# Refining a minibinder against a Clostridium DUF3794 protein

The starting design is a 63-residue minibinder that lays two helices across the strands of a DUF3794 domain-containing protein from Clostridium. All structures and outcomes here are computed, and none has been tested experimentally.

Target sequence: MNSLDNGIEVFGVADCIDIRSNYFKEFDFQVNKELQGIIVEKILSINVNINIGDFDIIKTPIMLSNEGVFFSGYKLKVELIIDMKIKYMYENTLGLSKDKIIKTIYIVLPLEYNNTNMIDLLRKRKIIINSYVEDIYCELREKNILYTNLSAIIIADFNES

Starting design: MDRLEILYLRYKRRVEEAYREYVEKLRRGMSPEKALEELLDSLRIIRGFYERASERAIKARQR

Co-folded model of the target and the binder:
């Protein structure tokens, strides 16, 4: 549990991020939530959780970039489900704002890992995806706008057990 | 590529995006004073994320 300089308590930021894989995508997100007909006195806390939804491998053309780098042509298409809960005060009453935001990200994959084709790893459910919220900023803007800015990293690992 | 270098490049990209948003706000007729205020606020937030992430990465190396 962390607190921002503006007194807002923050939940969901990862304590430790274990990056054991070269296959990851950094993700940034910001949103303004306008609460209709409400004058917010203050924001008490924000809780962010990023869940992994559906994922699948897509093929893109294998091509040499202008810089001479080969792309494998495989990307992991990952659906992110971002659950945000903001507690606030209005008229001496506790309010709760719940939002679910769906985003898609892509992680560049190799053709194979330890002599196993990436498609086979997917079929065998050997691809493990973890999400980590790196940081959260939250503030009240105007009298009724809940602003959130967050930074996250999504990591793909391969389970060979 | 080093984790600190990756963080710096991510920081630079976010700063460039913030400036593009600022220019777009001006083109859409937002007052220059409000557009500048929003830019400065965005840059402060972006810098904060970069500094905290860098500090965490440095501490992780010292373990």
């Amino acid at each position: 549990m962390n607190s921002l300089d503006n007194g807002i308590e923050v939940f969901g930021v990862a304590d430790c991020i274990d990056i054991r894989s070269n296959y990851f995508k950094e993700f940034d997100f910001q949103v303004n939530k306008e609460l209709q007909g409400i004058i917010v006195e203050k924001i008490l806390s924000i809780n962010v959780n990023i869940n992994i939804g559906d994922f699948d491998i897509i093929k893109t053309p294998i091509m040499l970039s202008n810089e001479g780098v080969f792309f494998s042509g495989y990307k992991l298409k990952v659906e992110l489900i971002i659950d945000m809960k903001i507690k606030y005060m209005y008229e001496n009453t506790l309010g709760l704002s719940k939002d679910k935001i769906i985003k898609t990200i892509y992680i560049v994959l190799p053709l194979e890992y330890n002599n196993t084709n990436m498609i086979d790893l997917l079929r065998k459910r050997k691809i493990i995806i973890n999400s980590y919220v790196e940081d959260i900023y939250c503030e009240l803007r105007e009298k009724n706008i809940l602003y959130t800015n967050l930074s996250a990293i999504i990591i793909a690992d391969f389970n060979e057990s | 590529m080093d984790r600190l270098e990756i963080l710096y490049l991510r920081y630079k990209r976010r700063v460039e995006e913030a400036y593009r948003e600022y220019v777009e706000k001006l083109r859409r007729g937002m007052s220059p004073e409000k557009a500048l205020e929003e830019l400065l606020d965005s840059l402060r937030i972006i810098r904060g994320f970069y500094e905290r992430a860098s500090e965490r990465a440095i501490k992780a190396r010292q373990r």

On the binder's first helix, Arg3, Arg10, Arg13 and Arg14 form salt bridges with an acidic patch comprising target Glu26, Asp28 and Glu134. On the second, Ile45 and Phe49 rest against target Tyr137 and Asn149, Arg52 pairs with target Asp135, and Arg56 hydrogen-bonds to the backbone of target Glu134. This design is our first lead.

## 1. Tyrosine in place of Arg3

The mutant with tyrosine in place of Arg3 is predicted to gain a great deal of affinity. The arginine touches target Ile19 and pairs with Glu134. Tyrosine lies against target Ile17, Ile19 and Glu134 and hydrogen-bonds to the glutamate. A ring tipped with a hydroxyl plausibly suits this partly greasy, partly polar site. The mutant becomes the current lead.

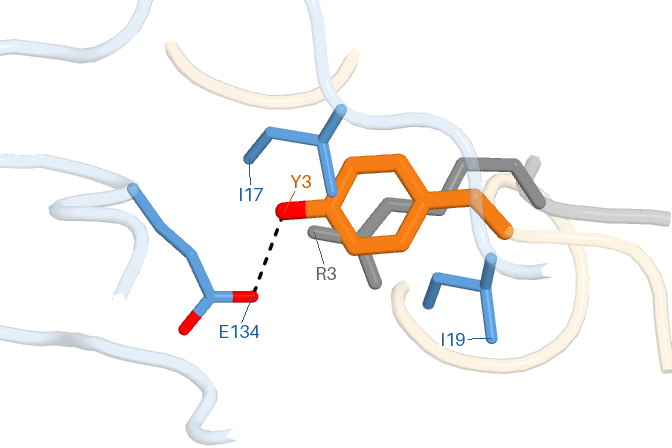
Tyrosine (orange) in place of Arg3 (gray, overlaid from the old binder), with target Ile17, Ile19 and Glu134 in blue. These views use one predicted model apiece and draw its polar contacts as dashes; a bond that most other predictions lack is treated as absent in the text.

## 2. Tyrosine in place of Phe49

On this prediction, tyrosine in place of Phe49 would leave binding much the same. Both rings meet target Asp135 and Ser151, while tyrosine gives up contact with Glu134 and finds no hydrogen bond. The current lead keeps phenylalanine.

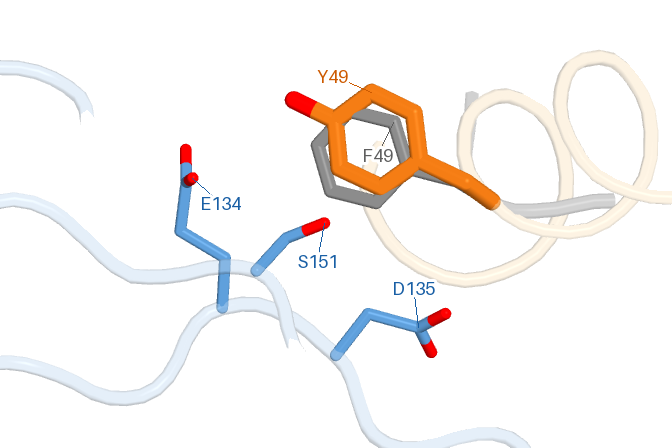
Tyrosine in place of Phe49, with target Glu134, Asp135 and Ser151.

## 3. Leucine in place of Ile45, isoleucine in place of Phe49

There is reason to expect that leucine in place of Ile45, with isoleucine in place of Phe49, makes binding neither stronger nor weaker. Position 45 stays against target Tyr137 and trades Asn149 for Tyr147. Position 49 retains only target Asp135, suggesting that its ring is dispensable. Neither change is kept.

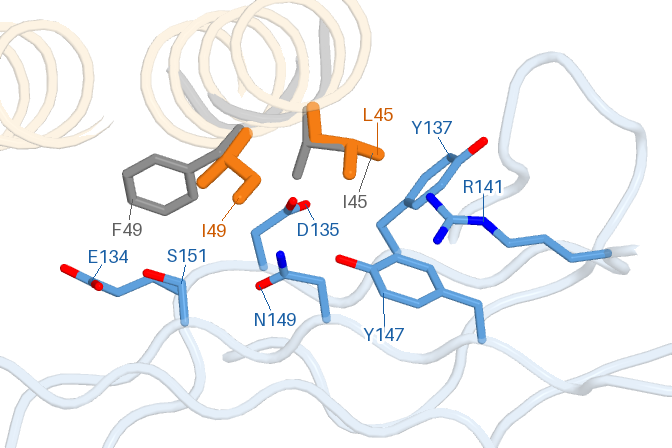
Leucine in place of Ile45 and isoleucine in place of Phe49, with target Asp135, Tyr137, Tyr147 and Asn149.

## 4. Alanine in place of Ile6, asparagine in place of Arg44

The mutant with alanine in place of Ile6 and asparagine in place of Arg44 is predicted to bind about as well as the current lead. Alanine still reaches target Phe24, but asparagine loses the arginine's links to target Tyr137 and Glu139. The binder shifts, bringing its Tyr3 against target Phe24 and Ile153, which may compensate. Both changes are set aside.

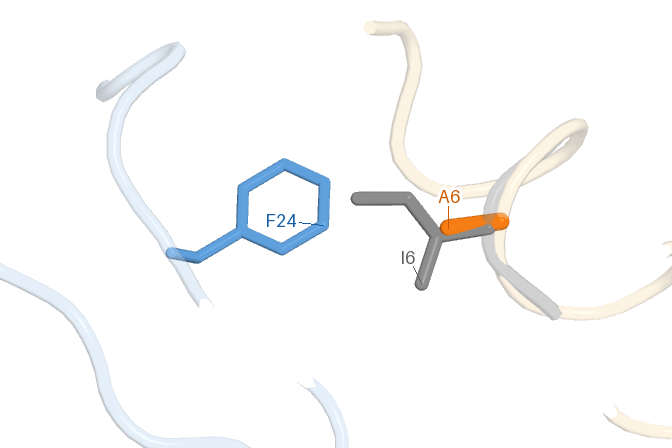
Alanine in place of Ile6, with target Phe24 and the old binder overlaid on the new pose.

## 5. Tryptophan in place of Tyr3

With tryptophan in place of Tyr3, the binder loses much of its predicted affinity. The larger ring keeps target Ile19 and reaches Phe24 and Ile153, but leaves Ile17 and loses the hydrogen bond to Glu134. Extra hydrophobic surface apparently cannot replace tyrosine's fit, and Tyr3 stays.

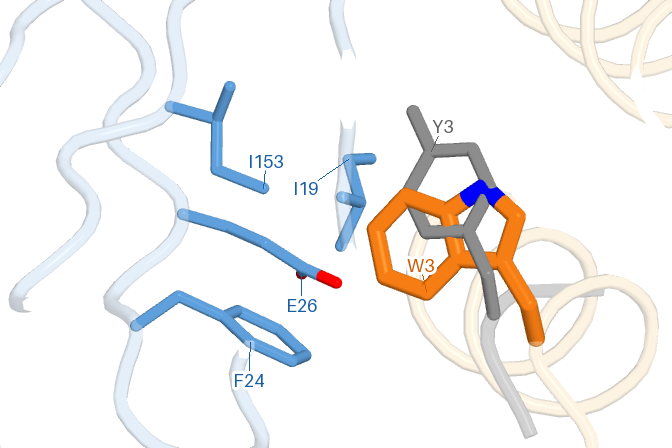
Tryptophan in place of Tyr3, old binder overlaid, with target Ile19, Phe24 and Ile153.

## 6. Glutamate in place of Arg52

On this prediction, glutamate in place of Arg52 would make binding far weaker. The arginine touches target Leu4 and forms a salt bridge with Asp135, whereas the mutant cannot be placed reliably. Setting one acid opposite another probably turns attraction into repulsion. Arg52 stays.

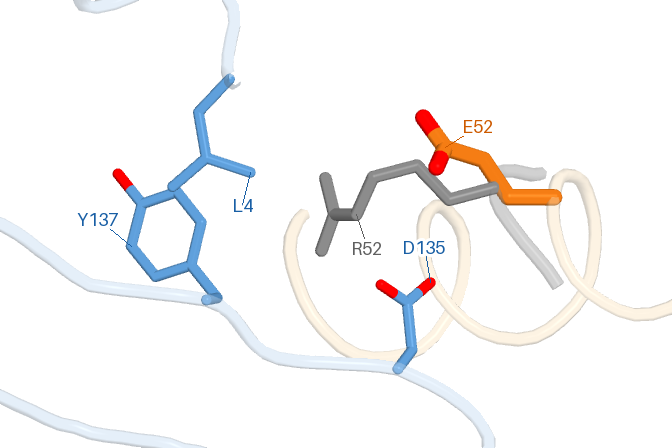
Glutamate in place of Arg52, with target Leu4, Asp135 and Tyr137.

## 7. Tryptophan in place of Tyr3, lysine in place of Arg56

There is reason to expect that tryptophan in place of Tyr3, with lysine in place of Arg56, makes binding much weaker. Tryptophan again loses target Ile17 and Glu134. Lysine only grazes the surface, lacking arginine's bonds to the target's Glu134 backbone and Asp135. Tryptophan alone is already costly, so lysine's share is unclear. Neither is kept.

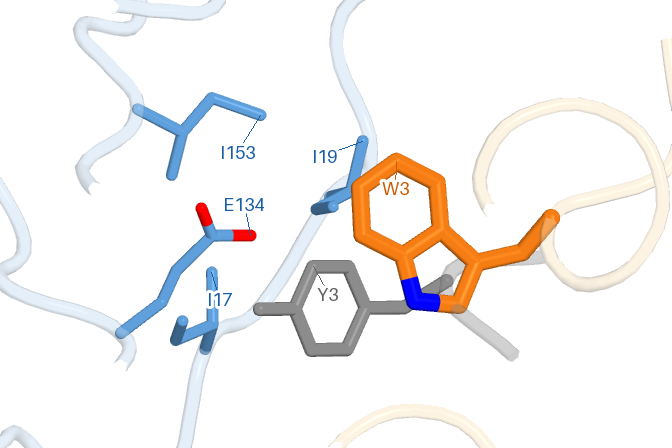
Tryptophan in place of Tyr3, with target Ile17, Ile19, Glu134 and Ile153.

## 8. Threonine in place of Phe49, lysine in place of Ala53

The mutant with threonine in place of Phe49 and lysine in place of Ala53 is predicted to bind better. Threonine covers less surface than the ring but keeps target Asp135 and hydrogen-bonds to Asn149. Where alanine hardly reaches target Glu134, lysine forms a salt bridge to it and a hydrogen bond to Ser151. Either change or both may be responsible, and both enter the current lead.

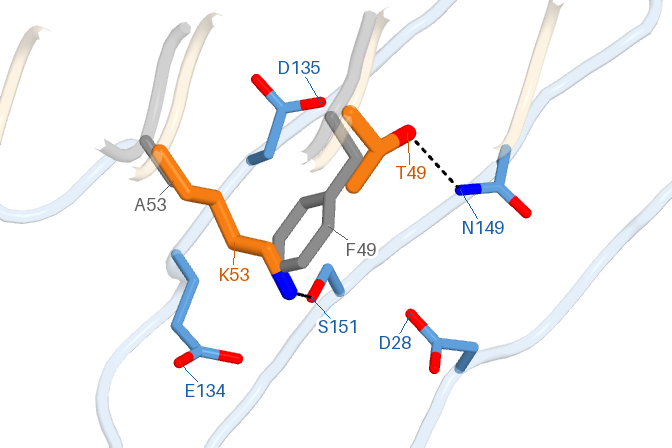
Threonine in place of Phe49 and lysine in place of Ala53, with target Glu134, Asp135, Asn149 and Ser151.

## 9. Proline in place of Met1

With proline in place of Met1, the binder roughly keeps its predicted affinity. Methionine brushes target Ile19 and Asn22, while proline settles against both and Ser21. Closer contact at the chain's tip seems to count for little, and Met1 stays.

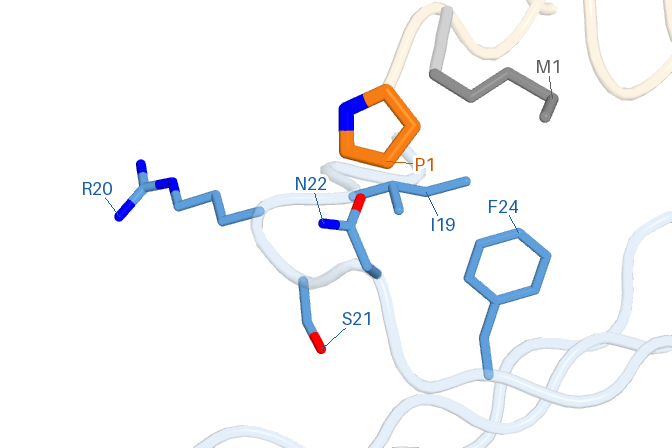
Proline in place of Met1, with target Ile19, Ser21 and Asn22.

## 10. Glutamate in place of Leu7

On this prediction, glutamate in place of Leu7 would make binding weaker. Leucine scarcely meets target Glu134, but glutamate brings negative charge close to both Glu26 and Glu134. Repulsion is the likely cost, even from a position with little direct contact. Leu7 stays.

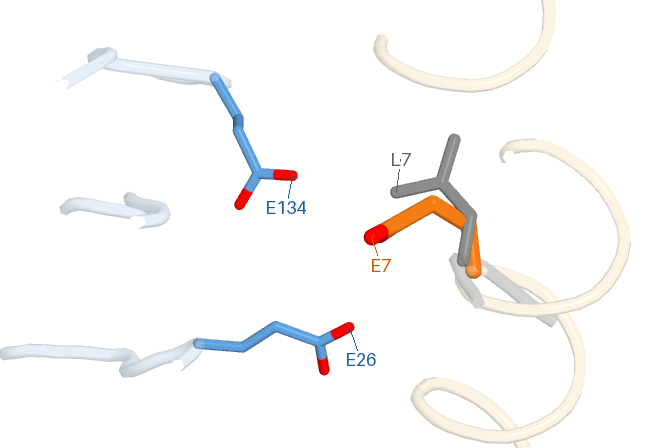
Glutamate in place of Leu7, with target Glu26 and Glu134.

## 11. Tryptophan in place of Ile6, serine in place of Ile45

Tryptophan in place of Ile6, with serine in place of Ile45, is expected to make binding far weaker. Tryptophan keeps target Phe24, loses Ile19 and hydrogen-bonds to Glu26. Serine gives up most of isoleucine's contact with target Tyr137, Tyr147 and Asn149. Added bulk at one site or lost packing at the other could be responsible. Both changes are dropped.

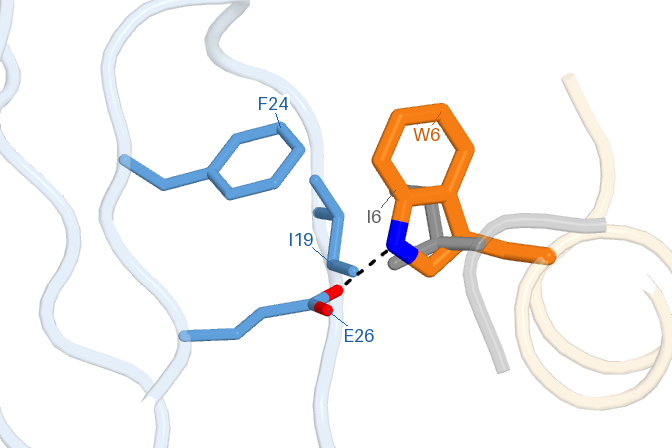
Tryptophan in place of Ile6, with target Ile19, Phe24 and Glu26.

## 12. Phenylalanine in place of Ala60

The mutant with phenylalanine in place of Ala60 is modelled to bind about as well as the current lead. Alanine skims target Asp15 and Cys16, and the ring rests on Cys16. This loop contact appears to add little, and Ala60 stays.

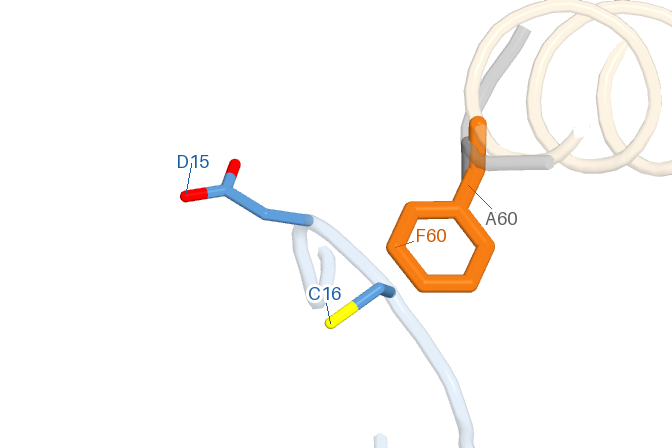
Phenylalanine in place of Ala60, with target Asp15 and Cys16.

## 13. Aspartate in place of Arg56

With aspartate in place of Arg56, predicted affinity falls steeply. Arginine lies against target Val13, hydrogen-bonds to the Glu134 backbone and pairs with Asp135. The mutant has no dependable placement, probably because a short acid cannot donate that hydrogen bond and faces like charges. Arg56 stays.

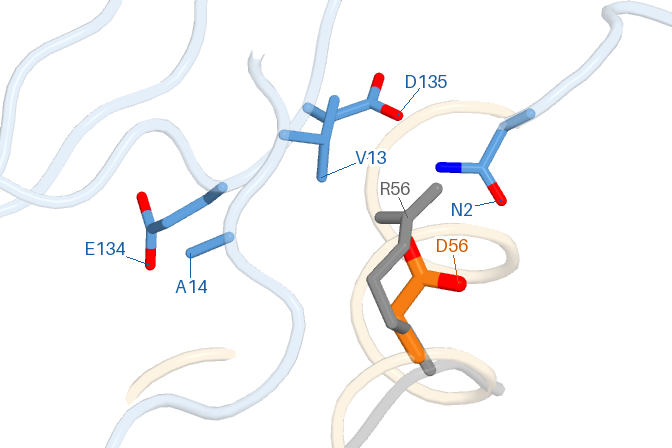
Aspartate in place of Arg56, overlaid on the earlier pose, with target Val13, Glu134 and Asp135.

## 14. Glutamate in place of Lys53, phenylalanine in place of Arg56

On this prediction, glutamate in place of Lys53 and phenylalanine in place of Arg56 would make binding much weaker. The original residues form salt bridges with target Glu134 and Asp135, and the mutant's position is uncertain. Lost charge pairing is a plausible cause, though the two effects cannot be separated. The current lead stands.

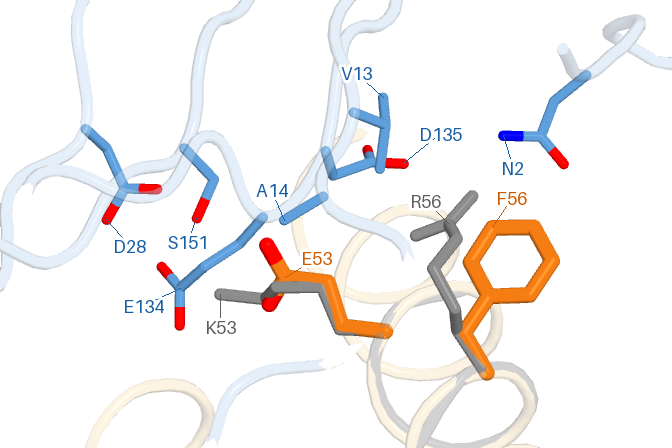
Glutamate in place of Lys53 and phenylalanine in place of Arg56, overlaid on the earlier pose, with target Val13, Glu134, Asp135 and Ser151.

## 15. Phenylalanine in place of Tyr3, threonine in place of Arg52

There is reason to expect that phenylalanine in place of Tyr3, with threonine in place of Arg52, weakens binding greatly. The changes remove the hydroxyl that bonds to target Glu134 and the charge that pairs with Asp135. Either loss could matter, and no trustworthy arrangement emerges to show new contacts. Neither change is kept.

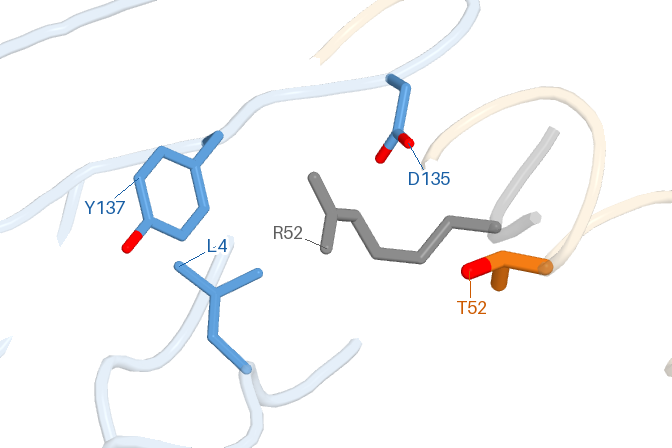
Threonine in place of Arg52, with target Leu4, Asp135 and Tyr137.

## 16. Histidine in place of Arg10

The mutant with histidine in place of Arg10 is predicted to bind better. Arginine forms salt bridges with target Glu26, Asp28 and Glu134, plus hydrogen bonds to the strands. Histidine sits against target Glu26 and Phe27 and hydrogen-bonds to Asp28. Binder Lys53 also gains a salt bridge to target Glu26 as binder Arg13 loses its own. These contacts do not readily explain the gain. Histidine joins the current lead.

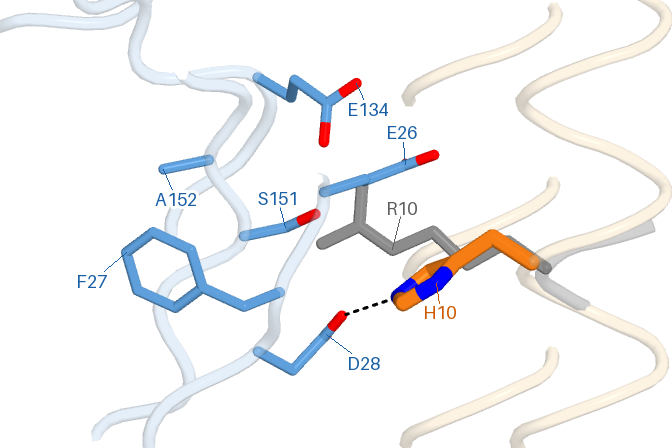
Histidine in place of Arg10, with target Glu26, Phe27, Asp28 and Glu134.

## 17. Phenylalanine in place of Tyr3, glutamate in place of Arg44

The mutant with phenylalanine in place of Tyr3 and glutamate in place of Arg44 loses much of its predicted affinity. Its placement is unresolved. Phenylalanine cannot make tyrosine's hydrogen bond to target Glu134, and glutamate reverses the charge that pairs with target Glu139. Either may contribute, and both are discarded.

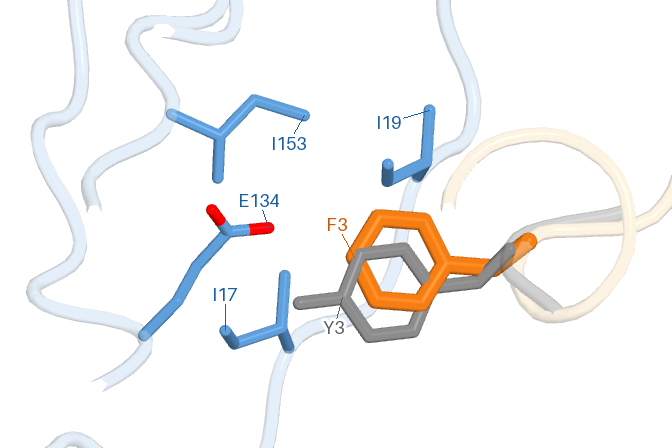
Phenylalanine in place of Tyr3, overlaid on the earlier pose, with target Ile17, Ile19 and Glu134.

## The final design and what the target wants

The best design overall is mutant 16, which carries Tyr3, His10, Thr49 and Lys53 and is predicted to bind far better than the start.

Final design: MDYLEILYLHYKRRVEEAYREYVEKLRRGMSPEKALEELLDSLRIIRGTYERKSERAIKARQR

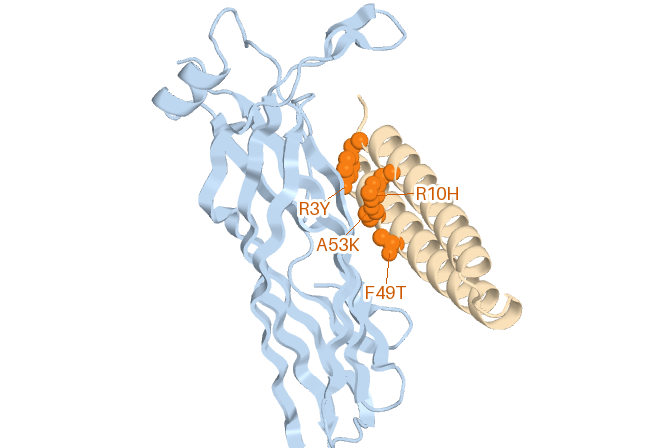
The final complex, with the target pale blue, the binder pale orange and side chains that differ from the start as orange spheres.

On the binder's first helix, the predictions favor tyrosine at position 3, with its ring against target Ile17 and Ile19 and a hydrogen bond to Glu134. At position 10 they prefer histidine to arginine, beside target Glu26, Phe27 and Asp28.

On the second helix, they favor positive charge facing target Glu134 and Asp135: arginine at 52 and 56, and lysine at 53, introduced together with threonine at 49. Binder Ile6 and Ile45 supply hydrophobic contact with target Phe24 and Tyr137 respectively, though neither is tested alone. Position 49 accepts several side chains, and extra contact at 1 or 60 brings no evident benefit.

The predictions argue against acids at binder positions 7, 52 and 56, against tryptophan at 3, and against combining tryptophan at 6 with serine at 45.